The target was carbon monoxide dehydrogenase subunit G.

Target sequence: MVNVTRSFPVRVDHERALNYLRDFGNATQWDPGTVSCDRIGDATAPVEIGSRWHNTSKLLFVTTELTYELREESPTRLLFVGTNKTATSYDDITVEPSGSGTSRVTYHAKVEFNGAAKLSDPLMALIFRKLAKETVAKLTATLEGLT

Starting minibinder sequence: SAERILRAIIIAKIILDLIYDVLEELYAERAALRRALAAEGDKYIALDLRNVEEEIQQFENQAEGFLEAMEELIQAYERESGLSGDGLREWVRN

Backbone model:
Amino acid sequence: MVNVTRSFPVRVDHERALNYLRDFGNATQWDPGTVSCDRIGDATAPVEIGSRWHNTSKLLFVTTELTYELREESPTRLLFVGTNKTATSYDDITVEPSGSGTSRVTYHAKVEFNGAAKLSDPLMALIFRKLAKETVAKLTATLEGLT
Amino acid sequence: SAERILRAIIIAKIILDLIYDVLEELYAERAALRRALAAEGDKYIALDLRNVEEEIQQFENQAEGFLEAMEELIQAYERESGLSGDGLREWVRN
């Protein structure tokens, strides 16, 4: 199991940030590891709980695919759950107002690998820590550019 | 084969050294946040400190488990090669 949590300010209204983030297809713009993230089914339909994306990601020399689903949504929170044969990924994103058109993002990424893949956990934790640093920078820039 | 096992041990040592480098960064971050929290009780400093402490615990647990797995690899190397793994054990420790 691998966990990474980051909390950081963004100069954007929380509703605007969440409206952008709820379309997980936008992950190609803010997640350095995402190669593609394509809506499954009718791409013109509004995003709702149960909406799904086919995600292709590249981590070092490994390409992996997951099916993501918007599992939970509230006025300040999104939970995406991605699955394939080897892993379950949880992307738990909270965006709360912090005053004056600013918000605070809390991003908790958790990955659980299937089977006895314990030797991969240390490498994946190092990769996710590095990706989290890059993601905070890129996500901040992307969200602040929405204005 | 013994050569494949040795290569796995070498790669694992590189990864373990990266974990120790990250832990040194996290220990420095924790010390700085503890000083900041003592100077001013801010809930965001306290949150950051909790997150750093959780990350430290994760990496420390992984390093411990990884060292145990590497010992198993060294024992497999001894079986396959017929050579002593004591040099590898010393190298892993440093």

All structures and binding outcomes here were predicted by computation, and none was measured.

## Design 1: Leu26 to Met

With binder Leu26 changed to Met, the predicted hold on the target was about the same as at the start. Both side chains lay against target Arg129 from the binder's first helix. Binder Glu25 lost its salt bridge to that arginine, with no evident net cost. The starting design was kept.

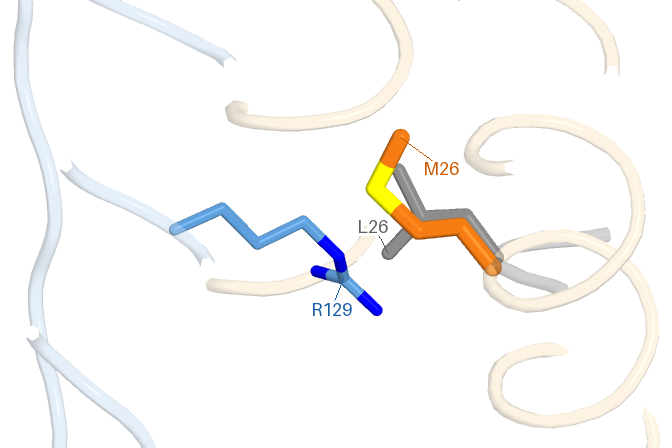
Leu26 to Met beside target Arg129, with the old side chain in gray, the new one in orange and the target residue in blue. Throughout, dashed lines are the polar contacts of just the one model drawn; the discussion ignores those that don't recur across predictions.

## Design 2: Phe66 to Leu and Ala69 to Tyr

Per the model, Phe66 to Leu with Ala69 to Tyr, both in the binder's second helix, probably boosted affinity greatly. Leu66 kept the contact with target Pro122. Ala69 had made no lasting contact, whereas Tyr69 reached target Lys118 and Leu119. Binder Ile15 also gained target Leu119, while binder Val22 lost target Leu126.

Better burial of the nonpolar Leu119 may explain the gain, though neither change could be credited alone. Both were carried forward in the best design so far.

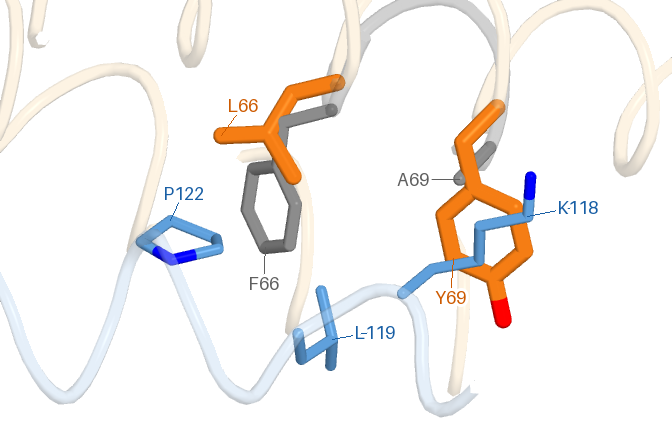
Phe66 to Leu and Ala69 to Tyr, with target Lys118, Leu119 and Pro122.

## Design 3: Tyr69 to Glu

Predicted affinity after binder Tyr69 to Glu was reduced. Where the ring had covered target Lys118 and Leu119, glutamate only grazed Leu119. Binder Ile15 lost Leu119, and binder Glu29 lost its salt bridge to target Arg129. Despite the nearby lysine, this patch seemed to prefer a broad ring to a negative charge. Tyr69 stayed.

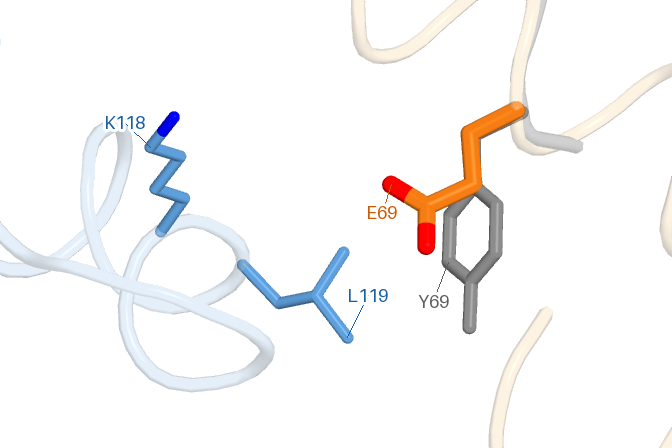
Tyr69 to Glu, with target Lys118 and Leu119.

## Design 4: Tyr44 to Trp and Phe59 to Trp

With Tyr44 to Trp and Phe59 to Trp in its second helix, the binder's modelled hold loosened sharply. Trp44 kept target Arg104 and added Ser98, and Trp59 met target Ala125, Leu126 and Arg129 as phenylalanine had. In the first helix, however, Ile19 lost target Leu126, and Leu26 and Glu29 lost target Arg129. Extra bulk may have displaced that helix. Neither change was kept.

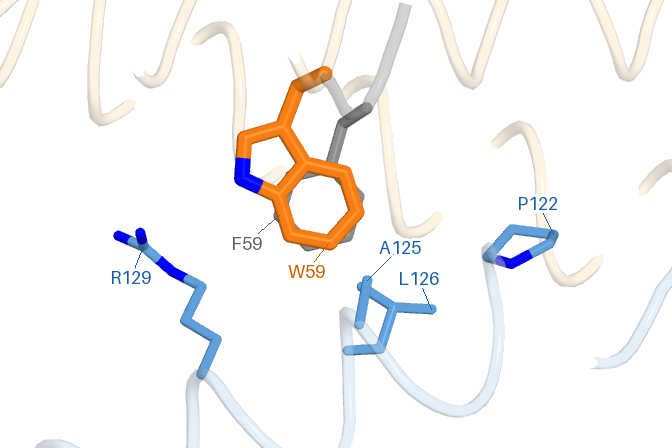
Phe59 to Trp, with target Pro122, Ala125, Leu126 and Arg129.

## Design 5: Val52 to Thr and Gln62 to His

Per the model, Val52 to Thr with Gln62 to His, in the binder's second helix, probably made little difference to affinity. Position 52 had no stable contact with either side chain. His62 kept glutamine's contact with target Pro122 and added Asp121, but the pair brought no evident benefit and was not carried forward.

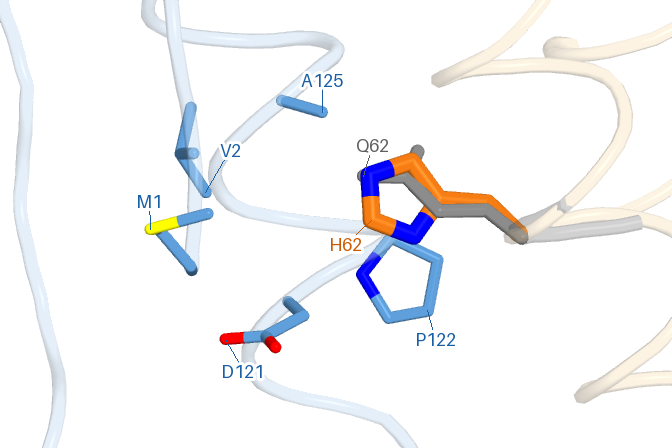
Gln62 to His, with target Met1, Val2, Asp121, Pro122 and Ala125.

## Design 6: Phe59 to Trp

Computed affinity after binder Phe59 to Trp alone was greatly reduced. The ring still met target Ala125, Leu126 and Arg129, but binder Leu26 and Glu29 again lost Arg129, and binder Leu47 lost target Ser7. This change was thus enough for a large drop without Trp44, suggesting that the site had room for phenylalanine but not for a double ring. Phe59 stayed.

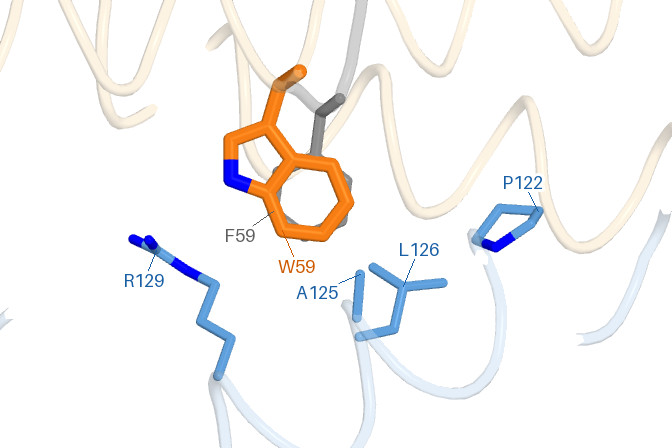
Phe59 to Trp as a single change, with target Pro122, Ala125, Leu126 and Arg129.

## Design 7: Leu66 to Lys

With binder Leu66 changed to Lys, the predicted hold loosened drastically. Leucine had rested on target Pro122. The variant could not be placed reliably on the target, so its contacts were unknown, but the cost of burying a charge against a nonpolar proline ring was a plausible cause. Leu66 was retained.

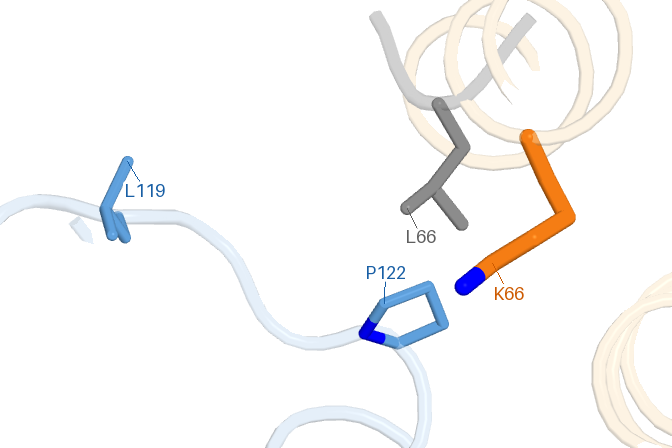
Leu66 to Lys, with target Leu119 and Pro122.

## Design 8: Gln58 to His

Per the model, Gln58 to His in the binder's second helix probably lowered affinity a great deal. Glutamine had touched target Val2 and Asn3 and hydrogen-bonded to the Asn3 backbone, while histidine kept only Val2. Binder Gln62 gained target Asp121, and binder Glu29 lost its bridge to target Arg129. The flexible amide likely reached the strand's backbone in a way the ring could not. Gln58 stayed.

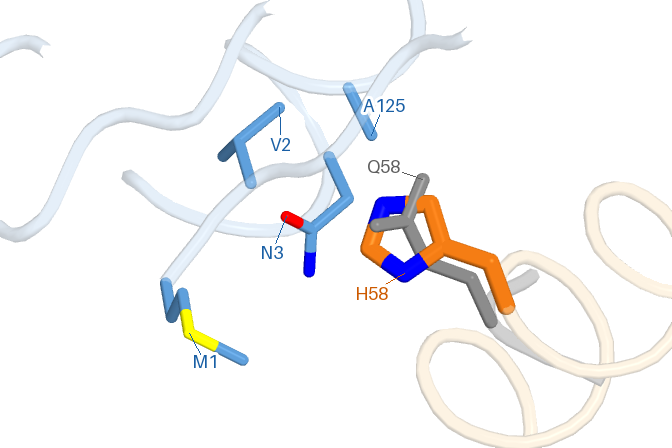
Gln58 to His, with target Met1, Val2, Asn3 and Ala125.

## Design 9: Leu18 to Gln and Glu25 to Met

Expected affinity after Leu18 to Gln and Glu25 to Met, in the binder's first helix, was reduced. Gln18 still met target Leu126, but set a polar group against a nonpolar one. Met25 only brushed target Arg129, where glutamate had formed a salt bridge. Design 1 had tolerated losing that bridge, which hinted at position 18 without isolating it. Both changes were dropped.

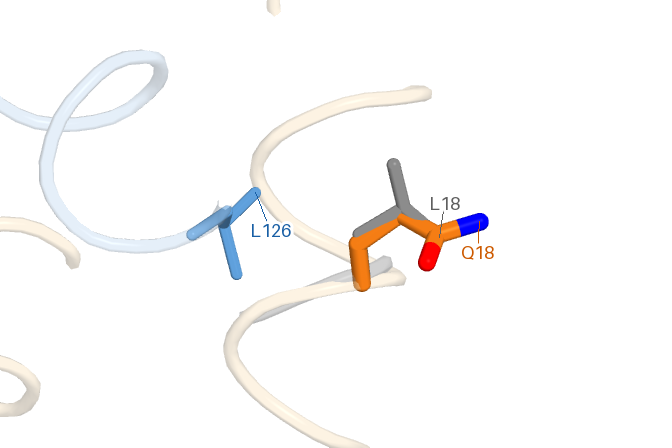
Leu18 to Gln, with target Leu126.

## Design 10: Glu29 to Arg

With Glu29 to Arg in its first helix, the binder's computed hold loosened. The salt bridge to target Arg129 disappeared, and the new arginine found no consistent partner. The lost pairing, repulsion between positive charges, or both could account for this. Glu29 was kept.

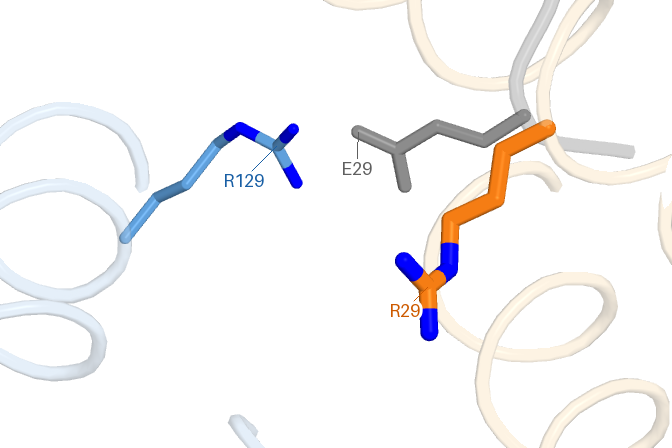
Glu29 to Arg, with target Arg129.

## Design 11: Val22 to Gly and Leu66 to Ile

Per the model, binder Val22 to Gly with Leu66 to Ile probably lowered affinity steeply. Glycine gave up valine's contact with target Arg129, while Ile66 still lay on target Pro122. Glycine tends to destabilize helices, and isoleucine suits them less well than leucine, so either change could have contributed. Neither was kept.

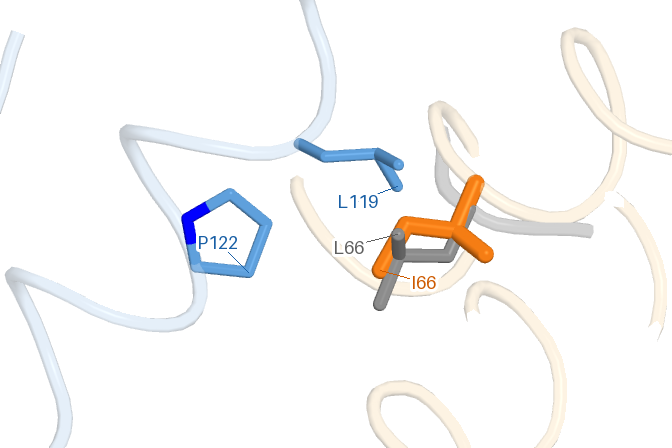
Leu66 to Ile, with target Leu119 and Pro122.

## Design 12: Asn51 to Ile

Predicted affinity after Asn51 to Ile, in the binder's second helix, was improved. Both residues sat against Thr5 on a target strand, so the contacts alone did not explain the gain. Isoleucine may have matched threonine's methyl group better than a polar amide did. This became the best design so far.

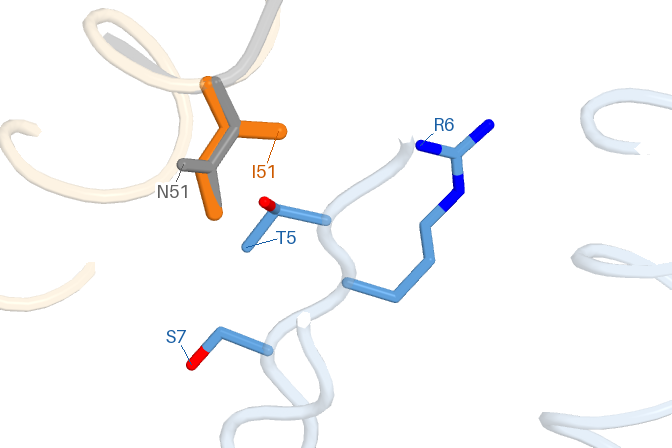
Asn51 to Ile, with target Thr5, Arg6 and Ser7.

## Design 13: Glu55 to Lys

With Glu55 to Lys in its second helix, the binder's modelled hold loosened severely. Glutamate had bridged two target arginines, Arg6 on a strand and Arg129 on a helix. No dependable bound arrangement emerged for the variant, presumably because lysine replaced attraction to both with repulsion. Glu55 stayed.

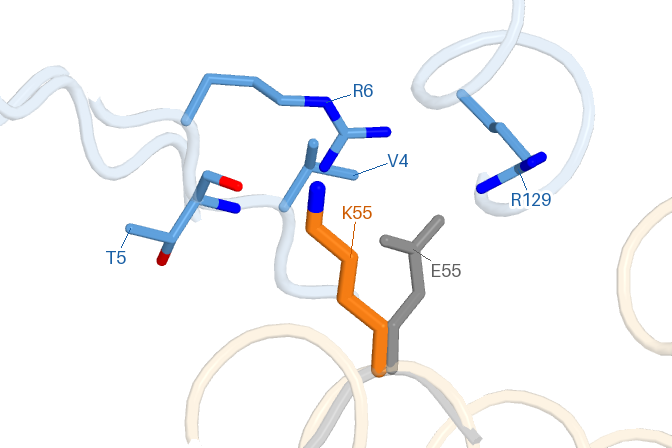
Glu55 to Lys, overlaid on the earlier design's pose, with target Val4, Thr5, Arg6 and Arg129.

## Design 14: Gln62 to Tyr

Per the model, binder Gln62 to Tyr probably boosted affinity. Tyrosine kept target Pro122, added Asp121 and Ala125, and hydrogen-bonded to the backbone of target Met1. Histidine had also reached Asp121 in design 5 without evident benefit, so the wider coverage and the hydrogen bond were likelier reasons. Tyr62 joined Ile51 in the best design so far.

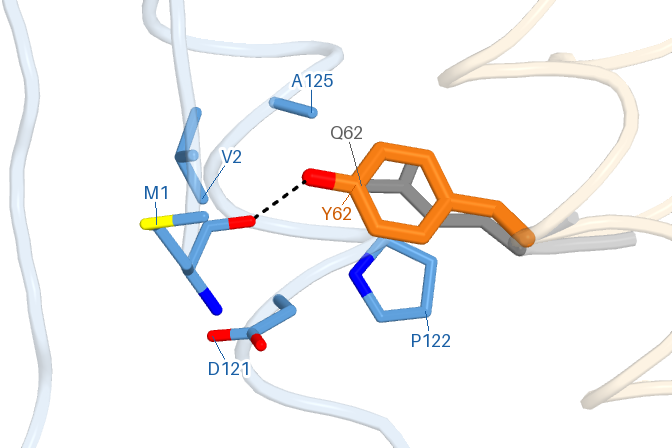
Gln62 to Tyr, with target Met1, Val2, Asp121, Pro122 and Ala125.

## Design 15: Tyr62 to Trp and Tyr69 to Ala

Computed affinity after binder Tyr62 to Trp and Tyr69 to Ala was greatly reduced. Trp62 kept target Asp121, Pro122 and Ala125 and added Val2, but lost the hydrogen bond to Met1. Ala69 no longer reached target Lys118 or Leu119. Binder Ile15 lost target Leu119 and Pro122, and binder Leu66 also lost Pro122. Packing around this patch appeared to unravel, though each change's share was unknown. Both were dropped.

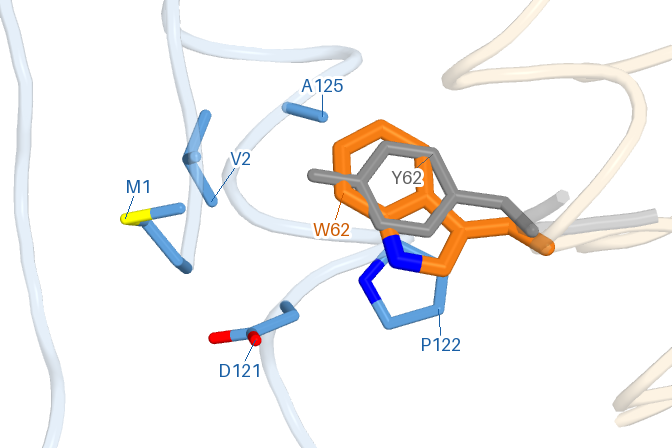
Tyr62 to Trp, with target Met1, Val2, Asp121, Pro122 and Ala125.

## The best design overall

Design 14 ranked highest, carrying Asn51 to Ile, Gln62 to Tyr, Phe66 to Leu and Ala69 to Tyr. It was predicted to bind far better than the start, and its interface was modelled with confidence.

Final sequence: SAERILRAIIIAKIILDLIYDVLEELYAERAALRRALAAEGDKYIALDLRIVEEEIQQFENYAEGLLEYMEELIQAYERESGLSGDGLREWVRN

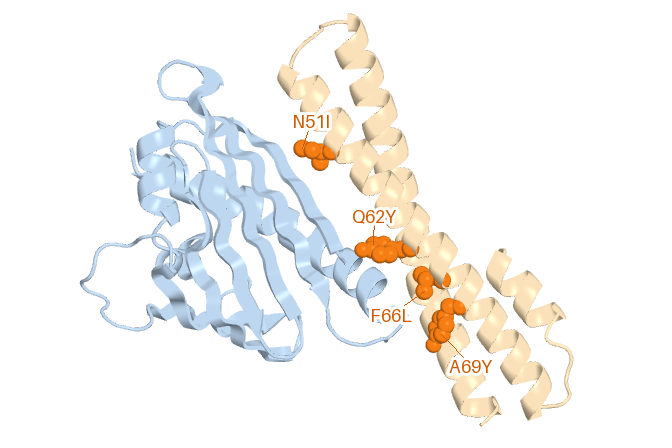
The final complex, with the target in pale blue, the binder in pale orange and the side chains that differ from the start as orange spheres.

## What this target wanted from a binder

The predictions favored nonpolar and aromatic cover along the target helix from Leu119 to Leu126. The binder supplied it with Phe59, Tyr62, Leu66 and Tyr69, supported by Ile15, Leu18 and Ile19. Along the target's N-terminal stretch, they favored nonpolar Ile51 and side chains able to hydrogen-bond to backbone, namely Gln58 and Tyr62.

They also favored acidic binder residues facing target Arg6 and Arg129, above all Glu55, which paired with both. Glutamate outranked arginine at binder position 29, although its salt bridge was absent from the final interface.

On the binder, the predictions argued against positive charge at 29, 55 or 66, glutamate at 69, histidine at 58 and tryptophan at 59. Gln18 with Met25, Gly22 with Ile66, and Trp62 with Ala69 were also disfavored, but were assessed only as pairs.